The target is geranylgeranyl diphosphate synthase from the leotiomyceta group of fungi, possibly only one domain of it; the enzyme makes a twenty-carbon lipid precursor. The binder is a minibinder of 63 residues. Everything here is computed: a structure prediction model's view of the interface, not a laboratory assay, decides how each candidate is labelled.

Target sequence: MQLKPSQSIHRLGTFGMDEELWTERKENILLAPYEYLAQHPGKDIRGQFIAAFNVWLQVPHESLDVISSVVKLLHTASLLIDDIEDASELRRGLPVANNIFGVAQTINSANYVYFKALSELETLDNPELVKIFTSELLNLHRGQGLDLYWRDTSTCPSELEYLDMVNHKTGGLFRLAVKLMQAESATSM

Starting binder, the first template: MSKIDKRIKVMQKALKKLFGIDYDLFEFYYKFKKRNGGKFDKSTIKKFIEEFLDELMRLLARR

Predicted starting complex, target first:
Amino acid sequence: MQLKPSQSIHRLGTFGMDEELWTERKENILLAPYEYLAQHPGKDIRGQFIAAFNVWLQVPHESLDVISSVVKLLHTASLLIDDIEDASELRRGLPVANNIFGVAQTINSANYVYFKALSELETLDNPELVKIFTSELLNLHRGQGLDLYWRDTSTCPSELEYLDMVNHKTGGLFRLAVKLMQAESATSM
Amino acid sequence: MSKIDKRIKVMQKALKKLFGIDYDLFEFYYKFKKRNGGKFDKSTIKKFIEEFLDELMRLLARR
């Protein structure tokens, strides 16, 4: 008795589904709100900031490229969230992504990109980077979360609480970039 | 001109270009050295960058 040529037997149950079920078309669906904003870039302030600090830190080109990409992903994704949280109508002169794709799809896109940024960072194979990423993203969310809470409850924080929040919210991605660069500095000092 | 002087000048130019800040990084650097016993080497550069970053974030927060 000869078995059928079942090499193409495909999917007789749902278990062991082909990993190729995640297609480029599906990826593009998830990224669409992100890419809408990314295609209309603002000034590359964060890239120039990274370049300026690299005069001191001398991070290898490969690591610097990854760090720059991670910061860009996070920044653009955070703007998608900011526009929802602030009820904005325009970003860079265009309708906000959530007015085109809806709030739910825009939130999921931004969250997905946060994890894509983490995945890209992990290609550098340095466990300190994940620790820095985690700590600084917690700080960013703590700053934004308190800002929203105080706004929505009409609560007046103390001056120290307010300055701490602004430091985390305003400085977060710049601080992240420098800390990642320090962890990848070839001269290390 | 020393390597440190060049680094300070590049950073000052970048701060002006990116943020419109006229910052005296030479003064910050000399004060840092004084607080650290006149020392500025591999063992202190990480601390310097961290302190400068904190100062810069405070400056940006006021805007």

The site is mostly helical and largely nonpolar. Target residues I45, F49, A52, F53, V55 and W56 form a greasy stretch, with F174 and V178 on another part of the surface. Polar or charged residues, including Q48, E159, R175 and Q182, lie among them. The binder covers this site with helices 1 and 3, plus F40 from a loop.

### Candidate 1: I45Q

**Problem:** Binder I45, on helix 3, rests against target M189, the last residue of the target chain shown. What happens if a polar glutamine takes its place?

**Solution:** I45Q is predicted to bind more weakly, so the template stays as it is. Q45 still touches M189, while binder M57 trades target F174 for N167. A likely reason is that a polar amide suits a nonpolar methionine less well than isoleucine does.

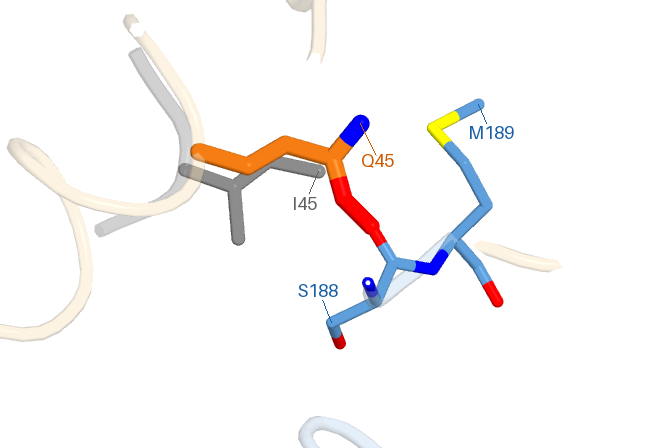
Close-up of I45Q, old side chain gray and new one orange, with target residues S188 and M189 in blue. These views use one predicted model apiece and draw its polar contacts as dashes; the discussion ignores those that don't recur across predictions.

### Candidate 2: R7A

**Problem:** Binder R7, on helix 1, lies along target V55 and W56. Can the replacement R7A do without its long, charged side chain?

**Solution:** Predicted affinity is essentially unchanged, and the template is kept. A7 meets target A52 and V55, and the whole binder shifts. V10 and M11 gain contacts, while K17 loses its hydrogen bond to target Q48. These gains and losses may roughly offset one another.

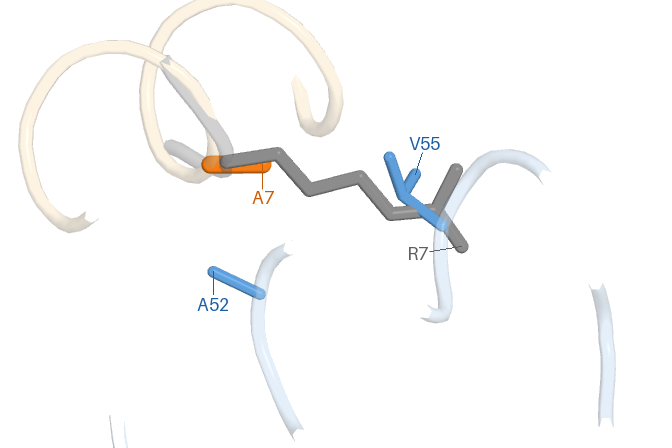
Close-up of R7A, with the old binder laid onto the new pose and target residues A52 and V55 shown.

### Candidate 3: A61E

**Problem:** Binder A61, late in helix 3, sits against target V166. Does this spot accept the larger, negatively charged side chain of A61E?

**Solution:** Predicted affinity decreases sharply, and the template does not change. E61 still touches V166, so the contact itself survives. The probable trouble is a charged group placed beside a nonpolar valine.

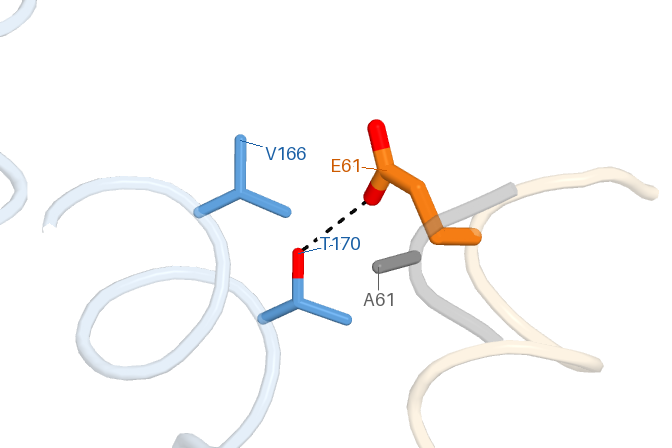
Close-up of A61E with target residues V166 and T170.

### Candidate 4: F48H

**Problem:** Binder F48, on helix 3, presses its ring against target W56. Histidine is also aromatic, but smaller and more polar. Is F48H a fair exchange?

**Solution:** This candidate is predicted to bind much more weakly; the template keeps F48. H48 only grazes W56, and I49 leaves W56 for target Q182. The hydrogen bond from K17 to target Q48 is lost too. Histidine's smaller, more polar ring probably makes a poorer partner for tryptophan.

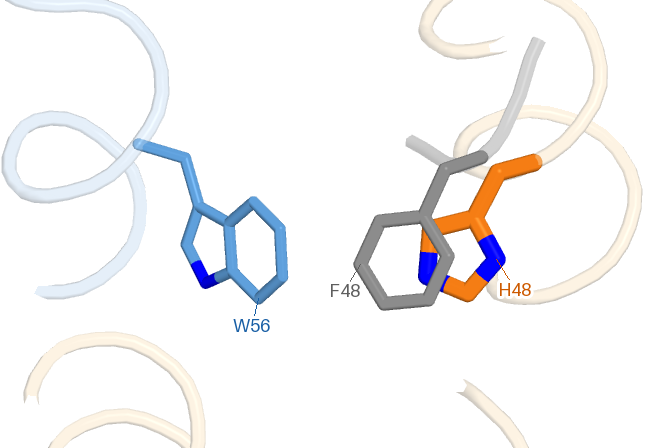
Close-up of F48H with target residue W56.

### Candidate 5: F52L

**Problem:** Binder F52, on helix 3, meets target F53, ring to ring. Would the nonpolar but non-aromatic leucine of F52L serve as well?

**Solution:** No: predicted affinity decreases, and F52 remains in the template. L52 still reaches F53, and no other contact changes. Losing an aromatic partner for the target's phenylalanine is the likeliest cause.

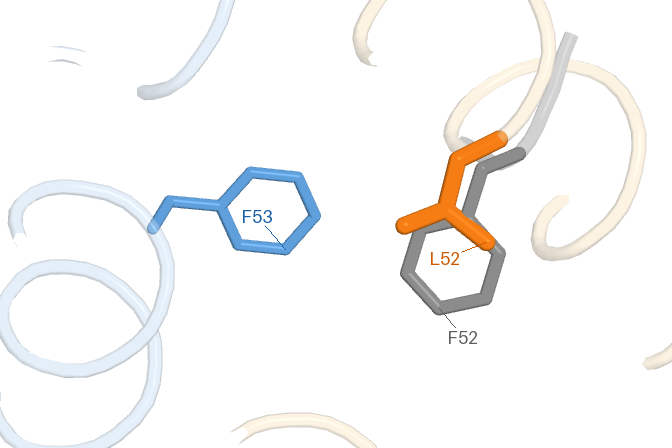
Close-up of F52L with target residue F53.

### Candidate 6: R63Q

**Problem:** Binder R63, the final residue of the chain, has no lasting contact with the target. Does it matter if R63Q removes its positive charge?

**Solution:** The candidate is predicted to bind more tightly, and R63Q is carried into the template. Q63 has no lasting contact either, and I45 lets go of target M189. The contacts do not explain the gain.

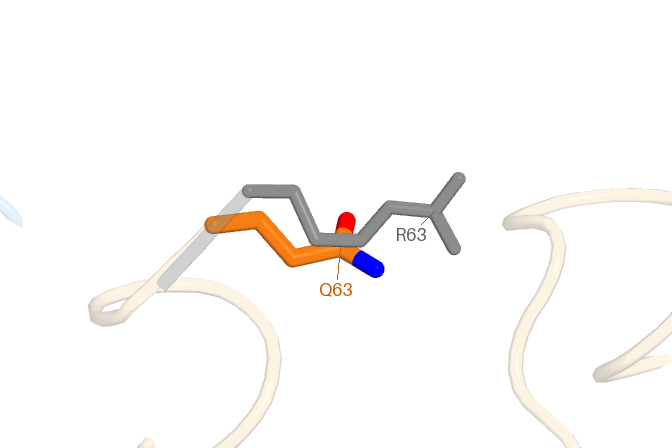
Close-up of R63Q, where no target residue is close enough to be drawn.

### Candidate 7: I49L

**Problem:** Binder I49, on helix 3, fits against target F53 and W56. The replacement I49L keeps the same atoms in a differently branched side chain. Is that close enough?

**Solution:** I49L is predicted to bind more weakly, leaving the template unchanged. L49 keeps both aromatic contacts and even adds target L57. The contact list therefore does not account for the loss, though the altered side-chain shape may play a part.

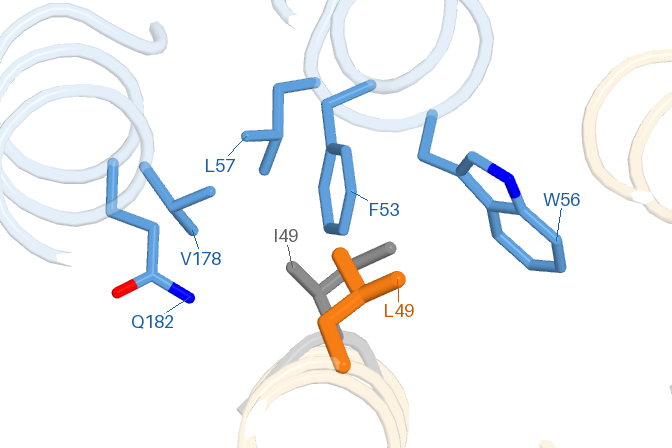
Close-up of I49L with target residues F53, W56, L57, V178 and Q182.

### Candidate 8: I45Q

**Problem:** With Q63 in the template, binder I45 no longer has a lasting target contact, while the backbone of its neighbor K46 hydrogen-bonds to target Q182. Does I45Q fare differently in this setting?

**Solution:** Predicted affinity drops by a large margin, and the template retains I45. Q45 and F40 both reach target M189, but K46 loses its bond to Q182 and I49 loses W56. The new contacts with M189 probably do not repay those losses.

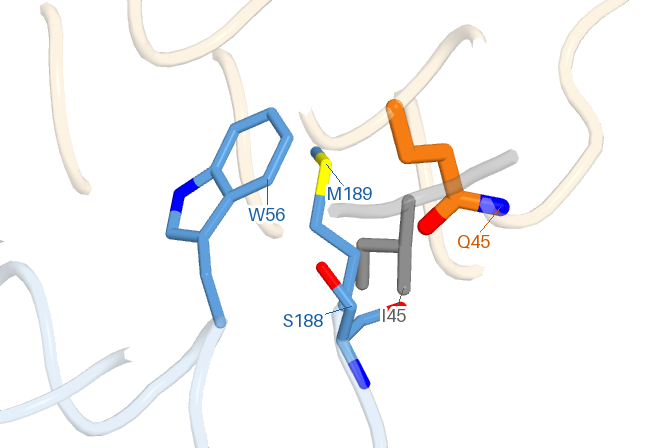
Close-up of I45Q in the template of the time, with target residues W56, S188 and M189.

### Candidate 9: K46A

**Problem:** The hydrogen bond from binder K46 to target Q182 comes from its backbone, not its side chain. Can K46A therefore trim the side chain at no cost?

**Solution:** It is predicted to bind far more weakly, so K46 stays in the template. A46 merely brushes Q182, and I49 loses target W56, although I4 gains W56 and V10 gains V55. Since alanine also has a backbone, the missing bond hints at a change in how the helix sits; the contacts do not say why.

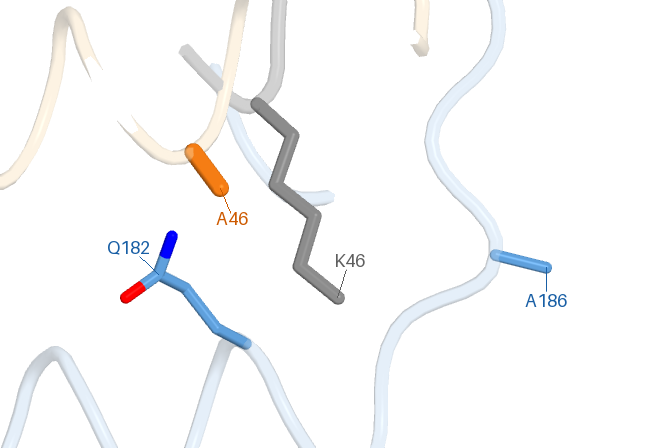
Close-up of K46A with target residues Q182 and A186.

### Candidate 10: A14M

**Problem:** Binder A14, on helix 1, just reaches target A52. Is there a use here for the much longer nonpolar side chain of A14M?

**Solution:** Predicted affinity increases, and A14M joins R63Q in the template. M14 touches target F49, A52 and F53. V10 also gains A52 and M11 gains W56, while F19 gives up target I45. The extra nonpolar contact is the likely source of the gain.

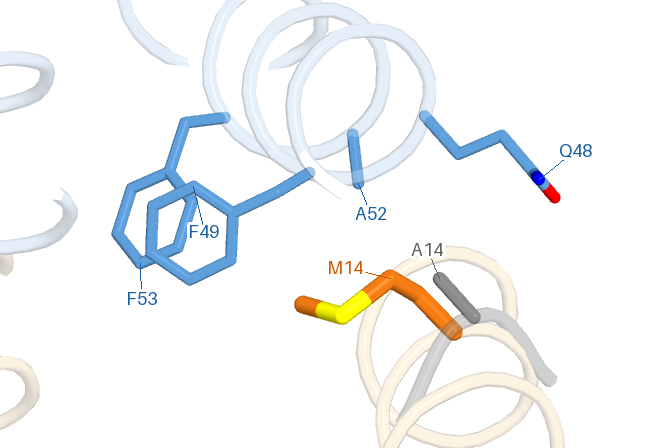
Close-up of A14M with target residues Q48, F49, A52 and F53.

### Candidate 11: I45Q

**Problem:** Now that M14 is in place, binder I45 lies at the fringe of target W56 and L57. How does glutamine do at this position in the new template?

**Solution:** I45Q is predicted to bind much more weakly, and the template is not altered. Q45 turns up against target M189, and the backbone bond from K46 to Q182 disappears. A polar side chain seems a poor substitute at this largely nonpolar edge.

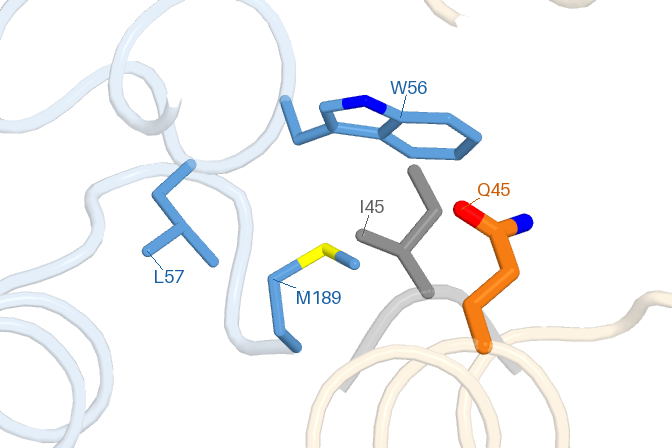
Close-up of I45Q in the template containing M14, with target residues W56, L57 and M189.

### Candidate 12: L60I

**Problem:** Binder L60, on helix 3, makes only a marginal contact with target F174. Does L60I, similar in size and polarity, change anything?

**Solution:** Hardly: predicted affinity stays about level, and L60 is kept. I60 makes an equally marginal contact, now with target T170. One light touch replacing another fits the flat result.

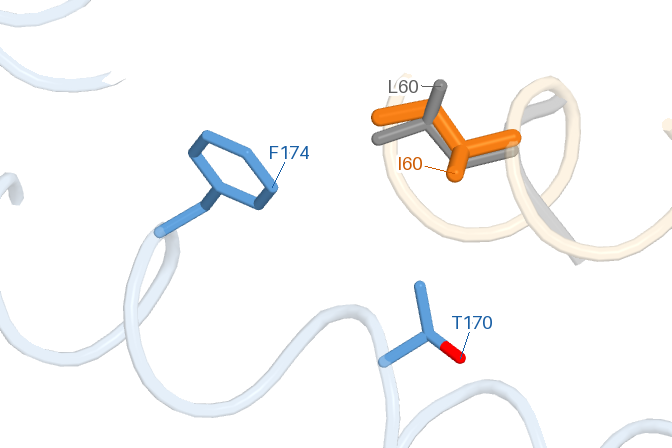
Close-up of L60I with target residues T170 and F174.

### Candidate 13: E27D

**Problem:** Binder E27 is on helix 2, with no lasting target contact. Does shortening this acid in E27D make a difference?

**Solution:** The prediction shows no clear change in affinity, and the template stands. D27 has no lasting contact either. The charge is the same, and the position lies away from the interface.

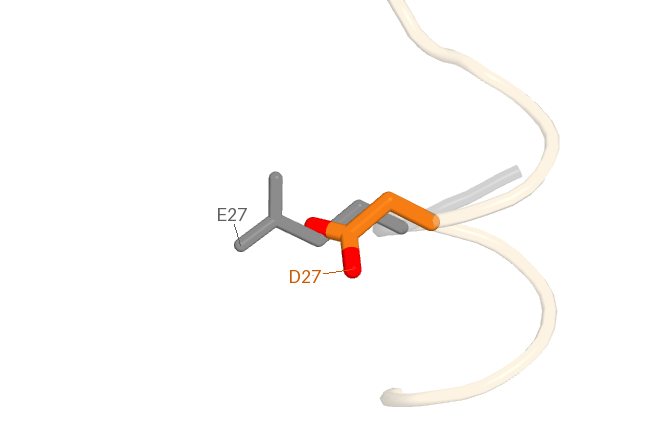
Close-up of E27D, where no target residue is close enough to be drawn.

### Candidate 14: R7I

**Problem:** In the current template, the side chain of binder R7 hydrogen-bonds to the backbone of target V55 and also lies against V55 and W56. Would the purely nonpolar isoleucine of R7I be a better match?

**Solution:** Predicted affinity falls steeply, so R7 remains. I7 keeps W56 but loses V55 and the hydrogen bond. Nearby, I8 loses W56, V10 loses A52 and M14 loses F53. Isoleucine cannot replace the arginine's side-chain hydrogen bond, which probably contributes to the drop.

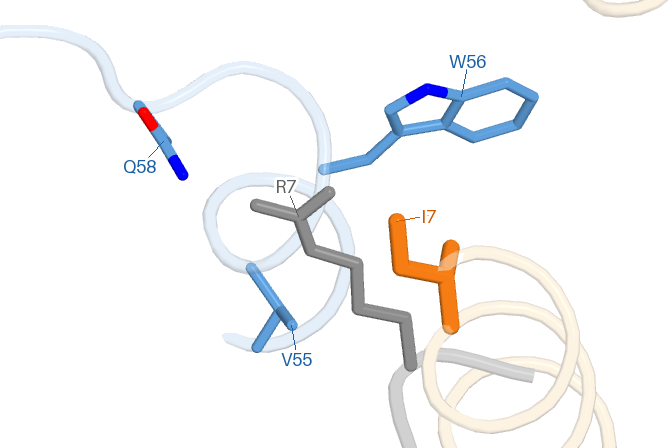
Close-up of R7I with target residues V55, W56 and Q58.

### Candidate 15: R7Y

**Problem:** Tyrosine offers both an aromatic ring and a polar hydroxyl. Can R7Y cover the two roles that binder R7 plays at target V55 and W56?

**Solution:** R7Y is predicted to bind far more weakly, and the template holds. Y7 still touches V55 and W56, but the hydrogen bond to V55's backbone is gone. So are M14's contact with F53 and K46's bond to Q182. Nonpolar contact at this position evidently does not make up for what is lost.

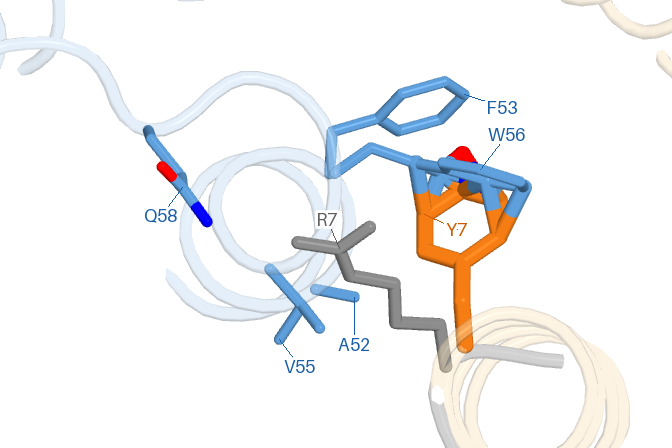
Close-up of R7Y with target residues A52, F53, V55, W56 and Q58.

### The final template

The best design is the starting binder with R63Q and A14M, and it is predicted to bind far more tightly than the start.

Final binder: MSKIDKRIKVMQKMLKKLFGIDYDLFEFYYKFKKRNGGKFDKSTIKKFIEEFLDELMRLLARQ

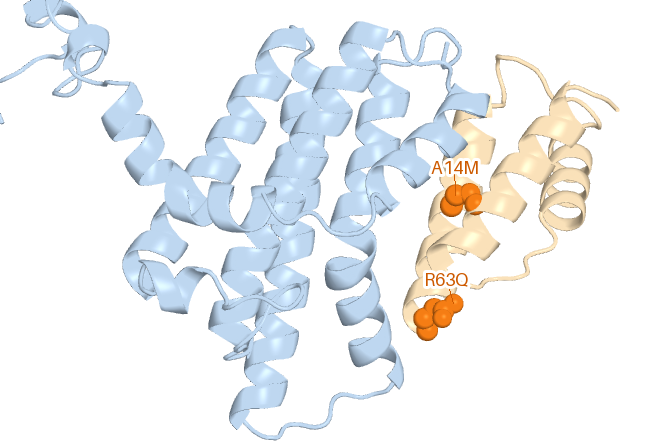
The whole final complex, target pale blue and binder pale orange, with the side chains that differ from the start as orange spheres.

### What this target wants from a binder

The predictions favor a nonpolar face on binder helices 1 and 3, set against the target's F49, A52, F53 and W56. On helix 1, position 14 does better with a long, flexible nonpolar side chain than with alanine. On helix 3, positions 48 and 52 favor phenylalanine, facing W56 and F53, and position 49 favors isoleucine over leucine. Position 45 favors isoleucine; glutamine is predicted to be worse in all three templates tried.

Polar groups help where they have a partner. Arginine at position 7 appears valuable once it bonds to V55's backbone, although alanine was tolerated in the starting design, where that bond was absent. Lysine at position 46 is also favored, for reasons the contacts leave open.

What to avoid is a charge at position 61, beside V166, or a more polar ring at position 48. Positions 27 and 60 tolerate the mild changes tried. The benefit of glutamine at position 63 remains unexplained, so it is a weaker guide for new designs than the contacts made by M14.